The target is a bacterial CBS domain-containing protein.

Target sequence: MTKSPQSIGLAQNLAHAHKLMREHRIRHLPVLDGGILVGVISERDLHLIETLRDVDPEKVTVEEAMTPAVYTISPDAPLDEVSREMAEHKYGSAIVLDRGKVVGVFTMTDGMRALAHLLEARRAELRSGNPRDVPRAPRRARSSLIRAS

Starting minibinder sequence: RTEVARAMQAKRGYKLRAAYNEEKGVYEIEIHRDTTDSLEEFPEDGLLSLVRFSTLEEAKEWFEENATEIEYEEEQ

Structure prediction before any mutation:
Amino acid sequence: MTKSPQSIGLAQNLAHAHKLMREHRIRHLPVLDGGILVGVISERDLHLIETLRDVDPEKVTVEEAMTPAVYTISPDAPLDEVSREMAEHKYGSAIVLDRGKVVGVFTMTDGMRALAHLLEARRAELRSGNPRDVPRAPRRARSSLIRAS
Amino acid sequence: RTEVARAMQAKRGYKLRAAYNEEKGVYEIEIHRDTTDSLEEFPEDGLLSLVRFSTLEEAKEWFEENATEIEYEEEQ
């Protein structure tokens, strides 16, 4: 998750979007119009429009290339719900809003990182876990994976 | 019976619809593209984003900061 995220204006151009993405090493930018979140533009959006048209990136606006429907979440949104929603609706990112202000972007890459951490934590729990002889059922620590995070 | 919603014209030609989401315990403000020039119609494909607040005061402050002209209140 990117703290204090970069954003871009509706009327700015694709060249500016490319510059911000490159400089900050990000592939998604929240699009604001007068401080109101109205869309998201991604590196994929840029490549798509540039493939379909003979495009001068200084003359095409962010509005023309952006994805206008934005999936938003609060900073404390449960990651299982977020992950489910992103998978079901094929959202590439979720914009994190805190009291109406953009405070971050949660991407599919962030989701995969979170999954890796959860799997590593589970593997570490199993390695340090207590193998018990068969006569007793093991504790049910596994079923509390969400609570371990 | 339906959660009370307030609709209002917003700056830059957007429109807003607010409601309380009892399941999540938050106030939600929907930001819509104004394709109908009407505060009575909110087509689903016009939804741009959704902002959430835990208190009514925060939601009202945001709503008043971004709404501009037409006040719409639920009659029920």

All structures and binding effects here come from predicting each complex and scoring its interface, not from measurement.

## Variant 1

With the starting binder as the template, what does Leu50Val/Val51Leu do?

Result: The variant is inferior by the score. In the template, binder Leu50 hydrogen-bonds through its backbone to target Thr72, and binder Val51 rests against target Leu97. Both replacements stay hydrophobic but change size and branching. The variant cannot be placed reliably on the target, so the cause is unclear.

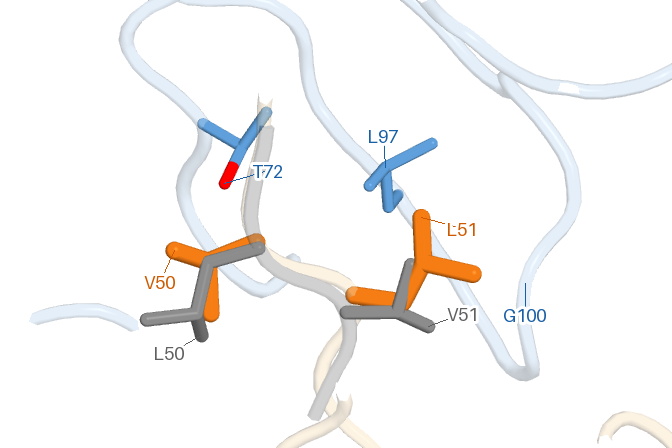
Leu50Val/Val51Leu, with old side chains in gray, new ones in orange, and target Thr72, Leu97 and Gly100 in blue. Only one of the repeated predictions is pictured each time, with dashes for its possible hydrogen bonds; the discussion ignores those that don't recur across predictions.

## Variant 2

How does the binder respond to Ser38Asp/Leu50Met?

Result: The score is essentially unchanged, and the template stays. Binder position 38 lies in a loop with no lasting target contact before or after. Binder Met50 keeps the hydrogen bond to target Thr72, plausibly because a bond made by the backbone does not require a particular side chain.

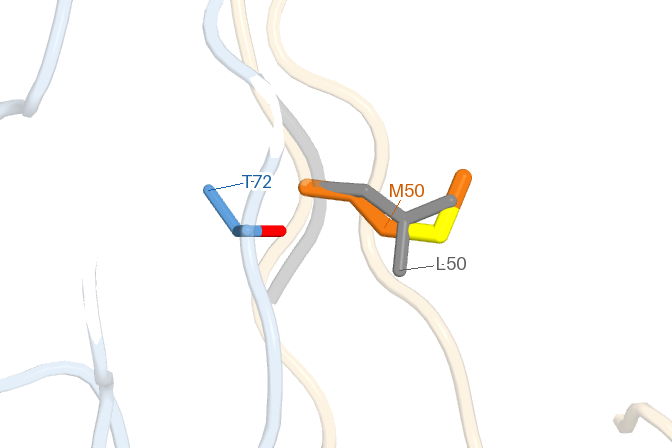
Leu50Met beside target Thr72.

## Variant 3

What if Leu50Met is paired with Arg52Lys instead?

Result: This pair is far inferior by the score. The template's Arg52, on strand 4, hydrogen-bonds to both the backbone and side chain of target Thr72, whereas the variant finds no dependable binding position. Since Met50 is tolerated in variant 2, suspicion falls on lysine, whose single amine cannot bridge acceptors as arginine's broad guanidinium group can.

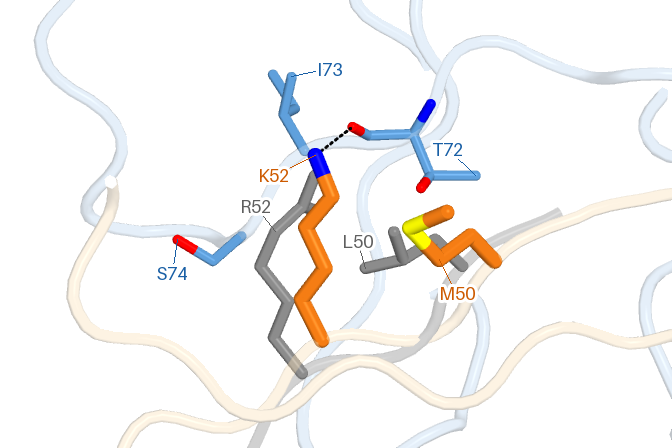
Leu50Met/Arg52Lys with target Thr72, Ile73 and Ser74.

## Variant 4

How does Arg12Met/Tyr14Asn compare with the template?

Result: By the score it is greatly inferior, and its placement is uncertain. In the template, loop residue Arg12 forms a salt bridge with target Asp33, while Tyr14 on binder strand 2 hydrogen-bonds to that aspartate and lies against target Val38. Methionine removes the charge and asparagine the aromatic ring; either loss could matter.

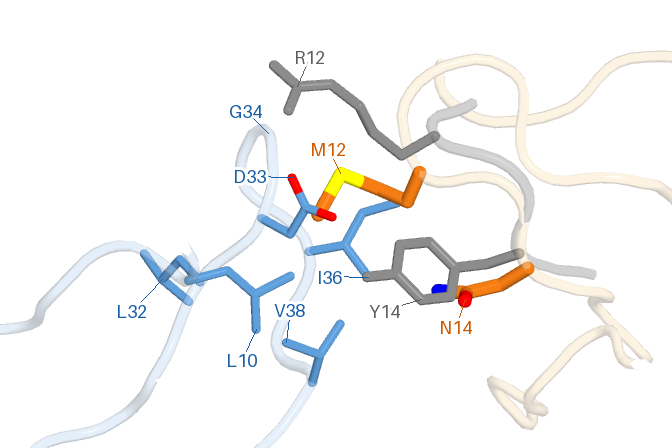
Arg12Met/Tyr14Asn overlaid on the template's pose, near target Asp33, Gly34 and Val38.

## Variant 5

What follows from the single mutation Ile31Val?

Result: The variant is superior by the score and becomes the template. On binder strand 3, valine keeps isoleucine's contact with target Ile36, and Asn66 on the binder's helix now meets Ile36 too. Removing one carbon may let the binder settle more closely around this hydrophobic side chain.

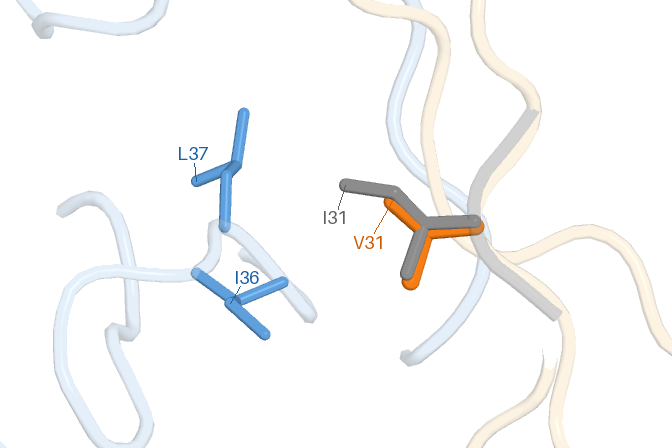
Ile31Val next to target Ile36 and Leu37.

## Variant 6

On this template, what is the effect of Arg12Gln/Val31Met?

Result: It proves far inferior by the score, with no trustworthy arrangement of the complex. Glutamine lacks the charge behind binder Arg12's salt bridge to target Asp33, and methionine may crowd target Ile36 where valine fits. The two effects cannot be separated here.

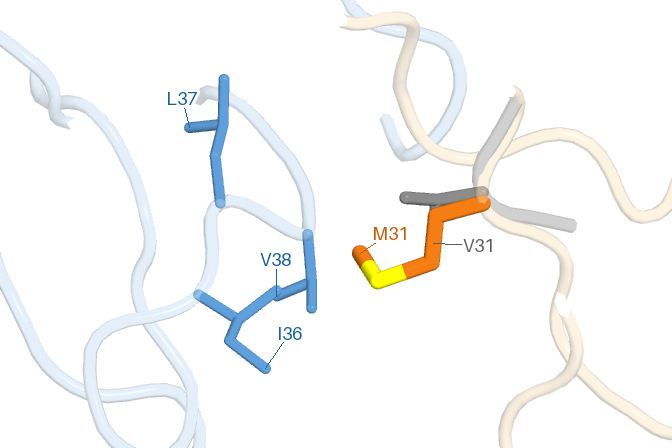
Val31Met with target Ile36, Leu37 and Val38.

## Variant 7

Where does Arg12Glu/Tyr14Thr leave the design?

Result: The score marks it as much inferior, and the prediction does not settle on a binding mode. Glutamate would bring a negative charge toward target Asp33, while threonine is probably too short to replace tyrosine against target Asp33 and Val38. As in variant 4, both partners of the aspartate change together.

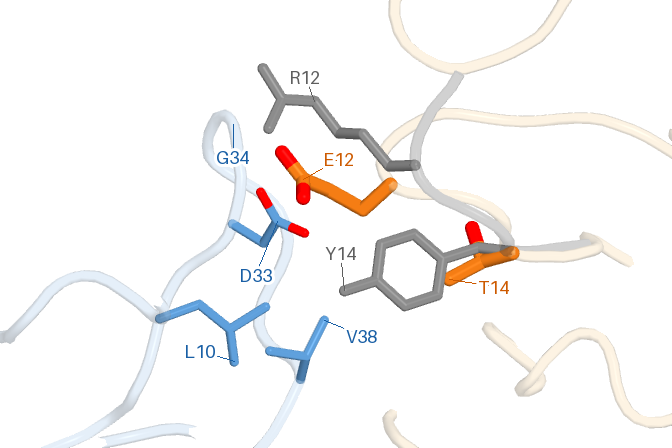
Arg12Glu/Tyr14Thr superimposed on the template's pose, with target Asp33, Gly34 and Val38.

## Variant 8

What does Leu50Ile do by itself?

Result: It is about level with the template by the score and is not kept. The backbone hydrogen bond from binder position 50 to target Thr72 persists, as it does with methionine.

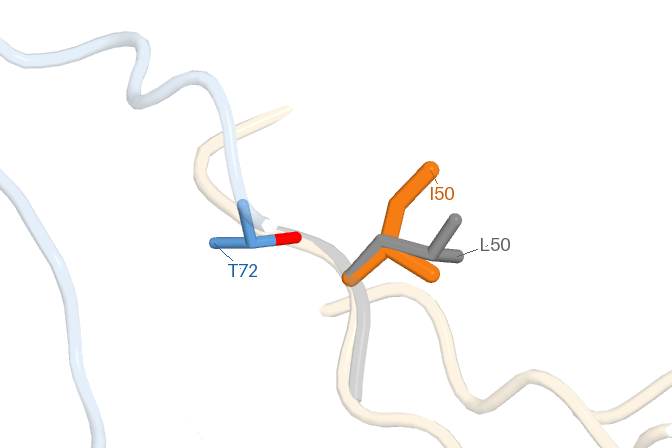
Leu50Ile beside target Thr72.

## Variant 9

How does the design fare with Leu47Tyr?

Result: It is inferior by a wide margin in the score. Binder Leu47 sits in a loop and only grazes target Ala69, yet the tyrosine variant has no reliable docked position. So slight a contact does not explain the loss; the larger ring might disturb the loop leading into binder strand 4.

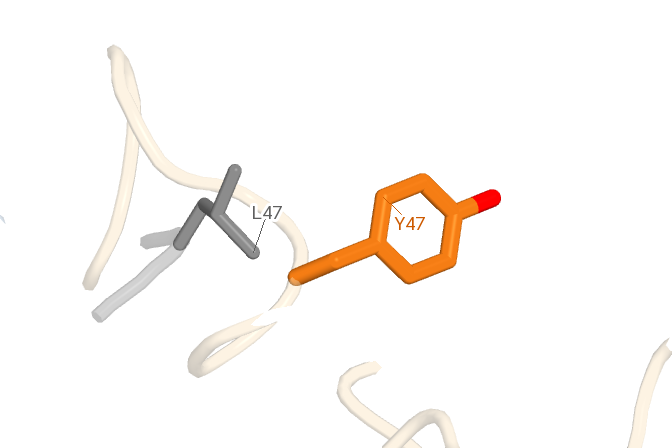
Leu47Tyr overlaid on the template's pose, with no target residue near enough to draw.

## Variant 10

What happens with Asn66Glu in the binder's helix?

Result: By the score, the mutation is inferior. Both asparagine and glutamate touch target Ile36, so no lost contact accounts for the difference. One possibility is that a charged carboxylate is more costly than a neutral amide beside a hydrophobic side chain.

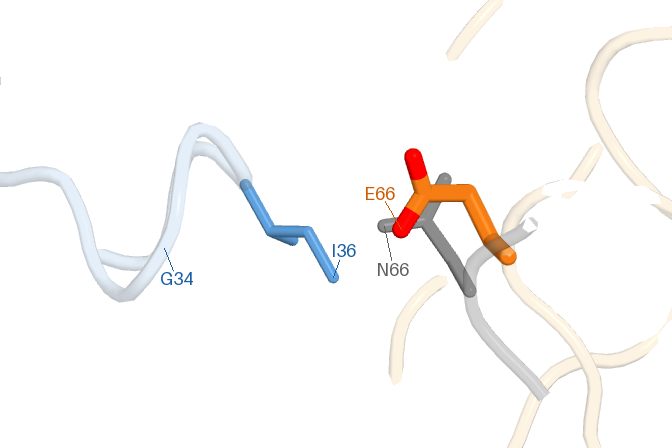
Asn66Glu with target Gly34 and Ile36.

## Variant 11

What comes of Arg12His/Leu48Trp?

Result: A far inferior score comes back, and the binder's position is unresolved. The template's Leu48 nestles against target Val38 and Pro68 and pairs backbone to backbone with target Val70. Tryptophan may be too bulky there, but the shorter, mostly neutral histidine is also a poor substitute in the salt bridge to target Asp33.

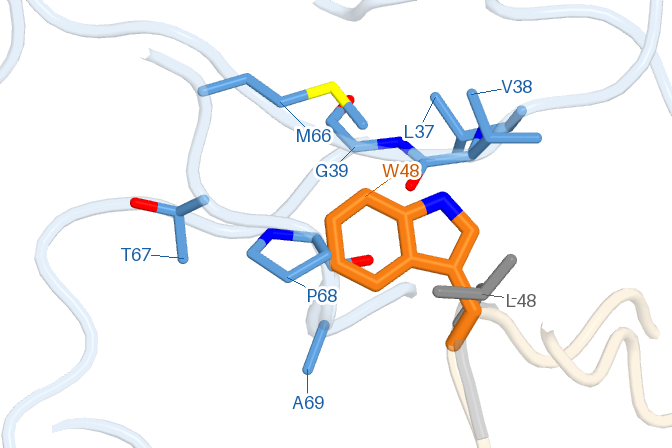
Leu48Trp placed on the template's pose, among target Val38, Met66, Pro68 and Ala69.

## Variant 12

How does Leu50Ile/Phe63Ile perform?

Result: The pair is superior by the score, and both mutations enter the template. Binder Ile50 keeps the backbone bond to target Thr72, and binder helix position 63 has no consistent target contact with either residue. Because Leu50Ile alone changes little, Phe63Ile or the combination seems responsible, perhaps through packing within the binder. The interface contacts offer no explanation.

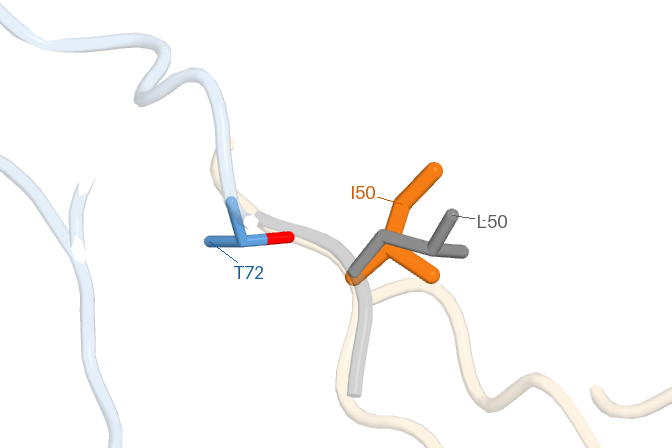
Leu50Ile shown with target Thr72.

## Variant 13

What is the outcome of Thr2Val/Arg12Ser?

Result: This variant is inferior by the score. Binder position 2 makes no stable target contact either way. The template's Arg12 lies against target Asp33 and Gly34 and forms the salt bridge, whereas serine only brushes them. Losing that reach and charge is the likelier cause, though it is not tested alone.

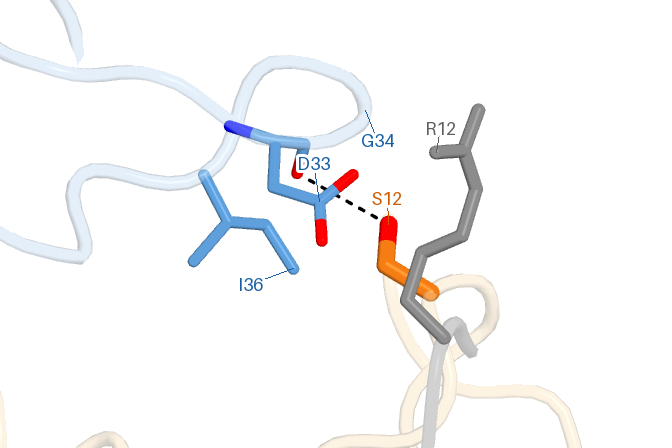
Arg12Ser near target Asp33, Gly34 and Ile36.

## Variant 14

How does Leu47Ile/Arg52Lys compare?

Result: The score rates it far inferior. Binder Ile47 skims target Ala69 much as leucine does. Binder Lys52 retains the hydrogen bond to the backbone of target Thr72 but loses the one to its side chain. Together with variant 3, this suggests that positive charge cannot replace arginine's bonding geometry, although Leu47Ile may contribute.

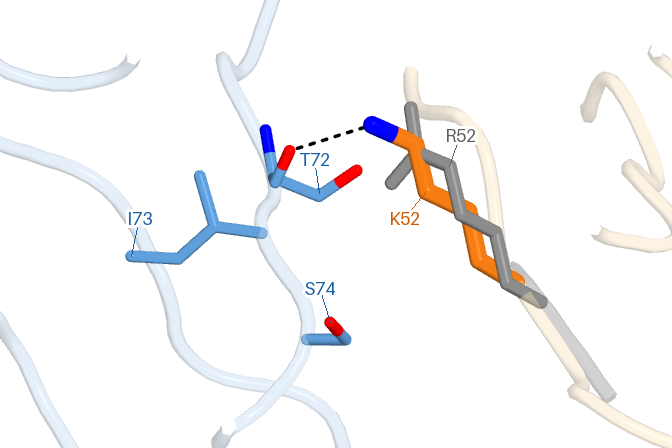
Arg52Lys alongside target Thr72, Ile73 and Ser74.

## Variant 15

What does Tyr14Ile/Phe53Tyr bring?

Result: It is greatly inferior by the score and yields no convincing complex. Isoleucine has no hydroxyl to continue binder Tyr14's hydrogen bond to target Asp33. The other mutation adds a hydroxyl to binder Phe53, whose ring leans on target Arg99. The first change looks more disruptive, but neither is isolated.

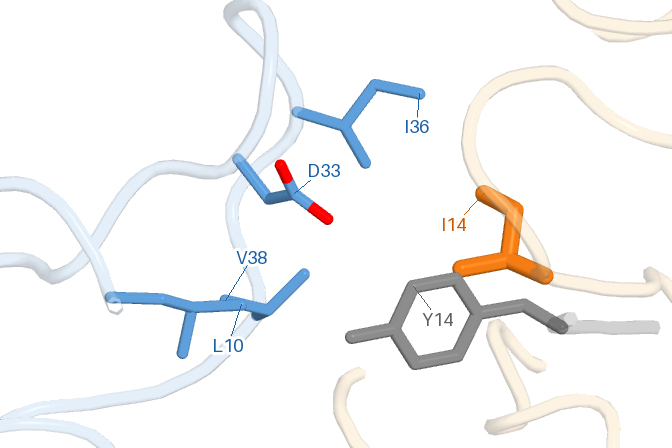
Tyr14Ile with target Leu10, Asp33, Ile36 and Val38.

## Variant 16

How does the binder respond to Leu16Phe/Val51Ser?

Result: By the score it is superior, and both mutations are carried forward. On binder strand 2, Leu16 has no regular target contact, but phenylalanine reaches target Ile36. Binder Ser51 gives up valine's packing against target Leu97 and only grazes Leu97 and Gly100. Extra hydrophobic cover for Ile36 is a plausible source of the gain, though serine's share is unknown.

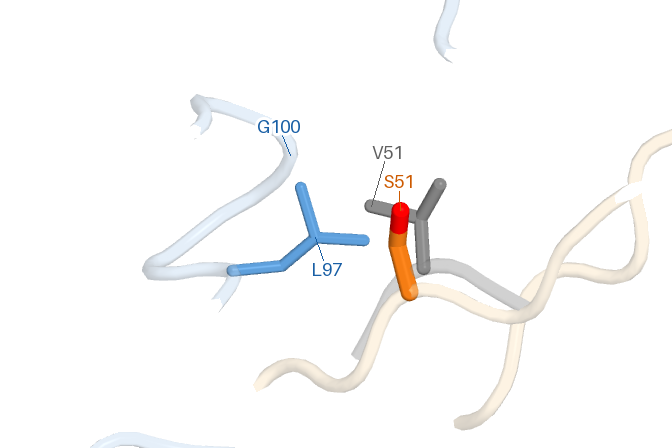
Val51Ser near target Leu97 and Gly100.

## Variant 17

What is the effect of Glu58Gln alone?

Result: The two designs are comparable by the score, so the template keeps Glu58. Either side chain extends from the binder's helix to rest against target Arg99, which suggests that the negative charge is dispensable in this setting.

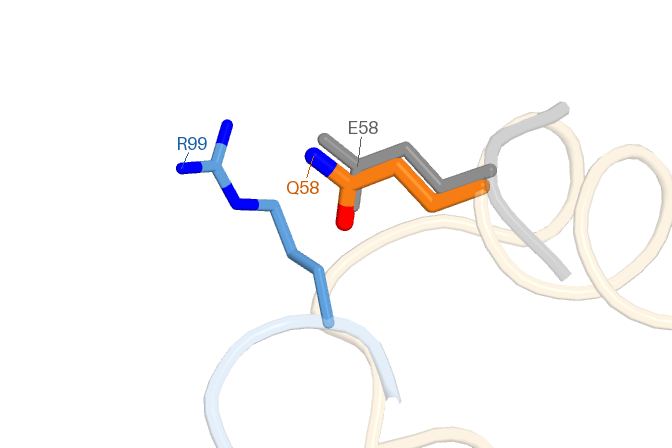
Glu58Gln beside target Arg99.

## Variant 18

What happens with Ile50Leu/Glu58Gln?

Result: The combination is far inferior by the score. Binder Leu50 keeps its backbone bond to target Thr72, but binder Gln58 now scarcely reaches target Arg99, and binder Arg52 loses its bond to the Thr72 side chain. Since Glu58Gln alone is neutral, Ile50Leu or the pairing is implicated. Leucine and isoleucine perform alike in variant 8, so any preference at position 50 appears to depend on the surrounding sequence.

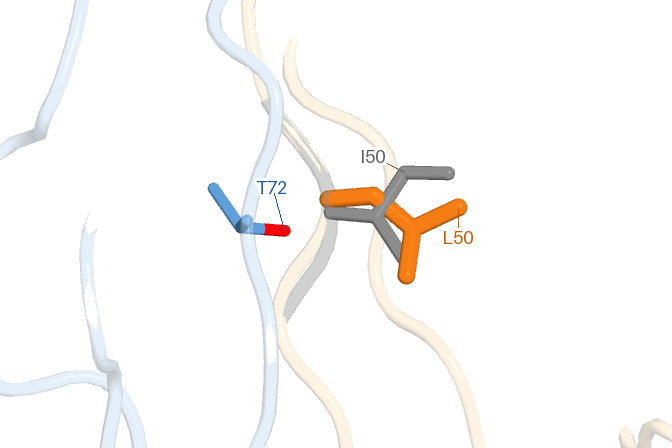
Ile50Leu next to target Thr72.

## The best design

Variant 16 is the best overall. It carries Leu16Phe/Ile31Val/Leu50Ile/Val51Ser/Phe63Ile, is far superior to the start by the score, and has a confidently predicted interface.

Final sequence: RTEVARAMQAKRGYKFRAAYNEEKGVYEIEVHRDTTDSLEEFPEDGLLSISRFSTLEEAKEWIEENATEIEYEEEQ

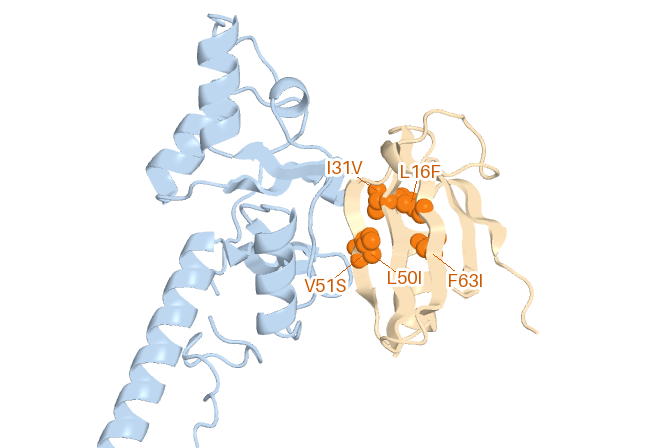
The whole final complex, with the target pale blue, the binder pale orange, and side chains that differ from the start as orange spheres.

## What this target wants from a binder

The predictions favor a binder strand held to the target by hydrogen bonds. Binder Leu48 pairs with the backbone of target Val70 while fitting against target Val38 and Pro68, binder Ser49 bonds to the backbone of target Leu37, and binder Ile50 and Arg52 engage target Thr72. Arginine appears valuable because it reaches both the backbone and side chain of that threonine.

At target Asp33, the predictions favor a long positive side chain and an aromatic hydrogen-bond donor, supplied by binder Arg12 and Tyr14. Around target Ile36, they favor a close, uncharged enclosure of binder Phe16, Val31 and Asn66. Single mutations support the smaller valine over isoleucine at 31 and the neutral amide over glutamate at 66. Binder Phe53 and Glu58 also lie against target Arg99, and binder Arg33 forms a salt bridge with target Glu63 that no variant tests.

The predictions argue against replacing binder Arg12 or Tyr14, using lysine at 52, or enlarging residues 31 and 48, although that evidence comes from paired mutations. Tyrosine at 47 is disfavored on its own. Binder position 50 accepts several hydrophobic residues in earlier templates, but isoleucine is the safer predicted choice in the final one.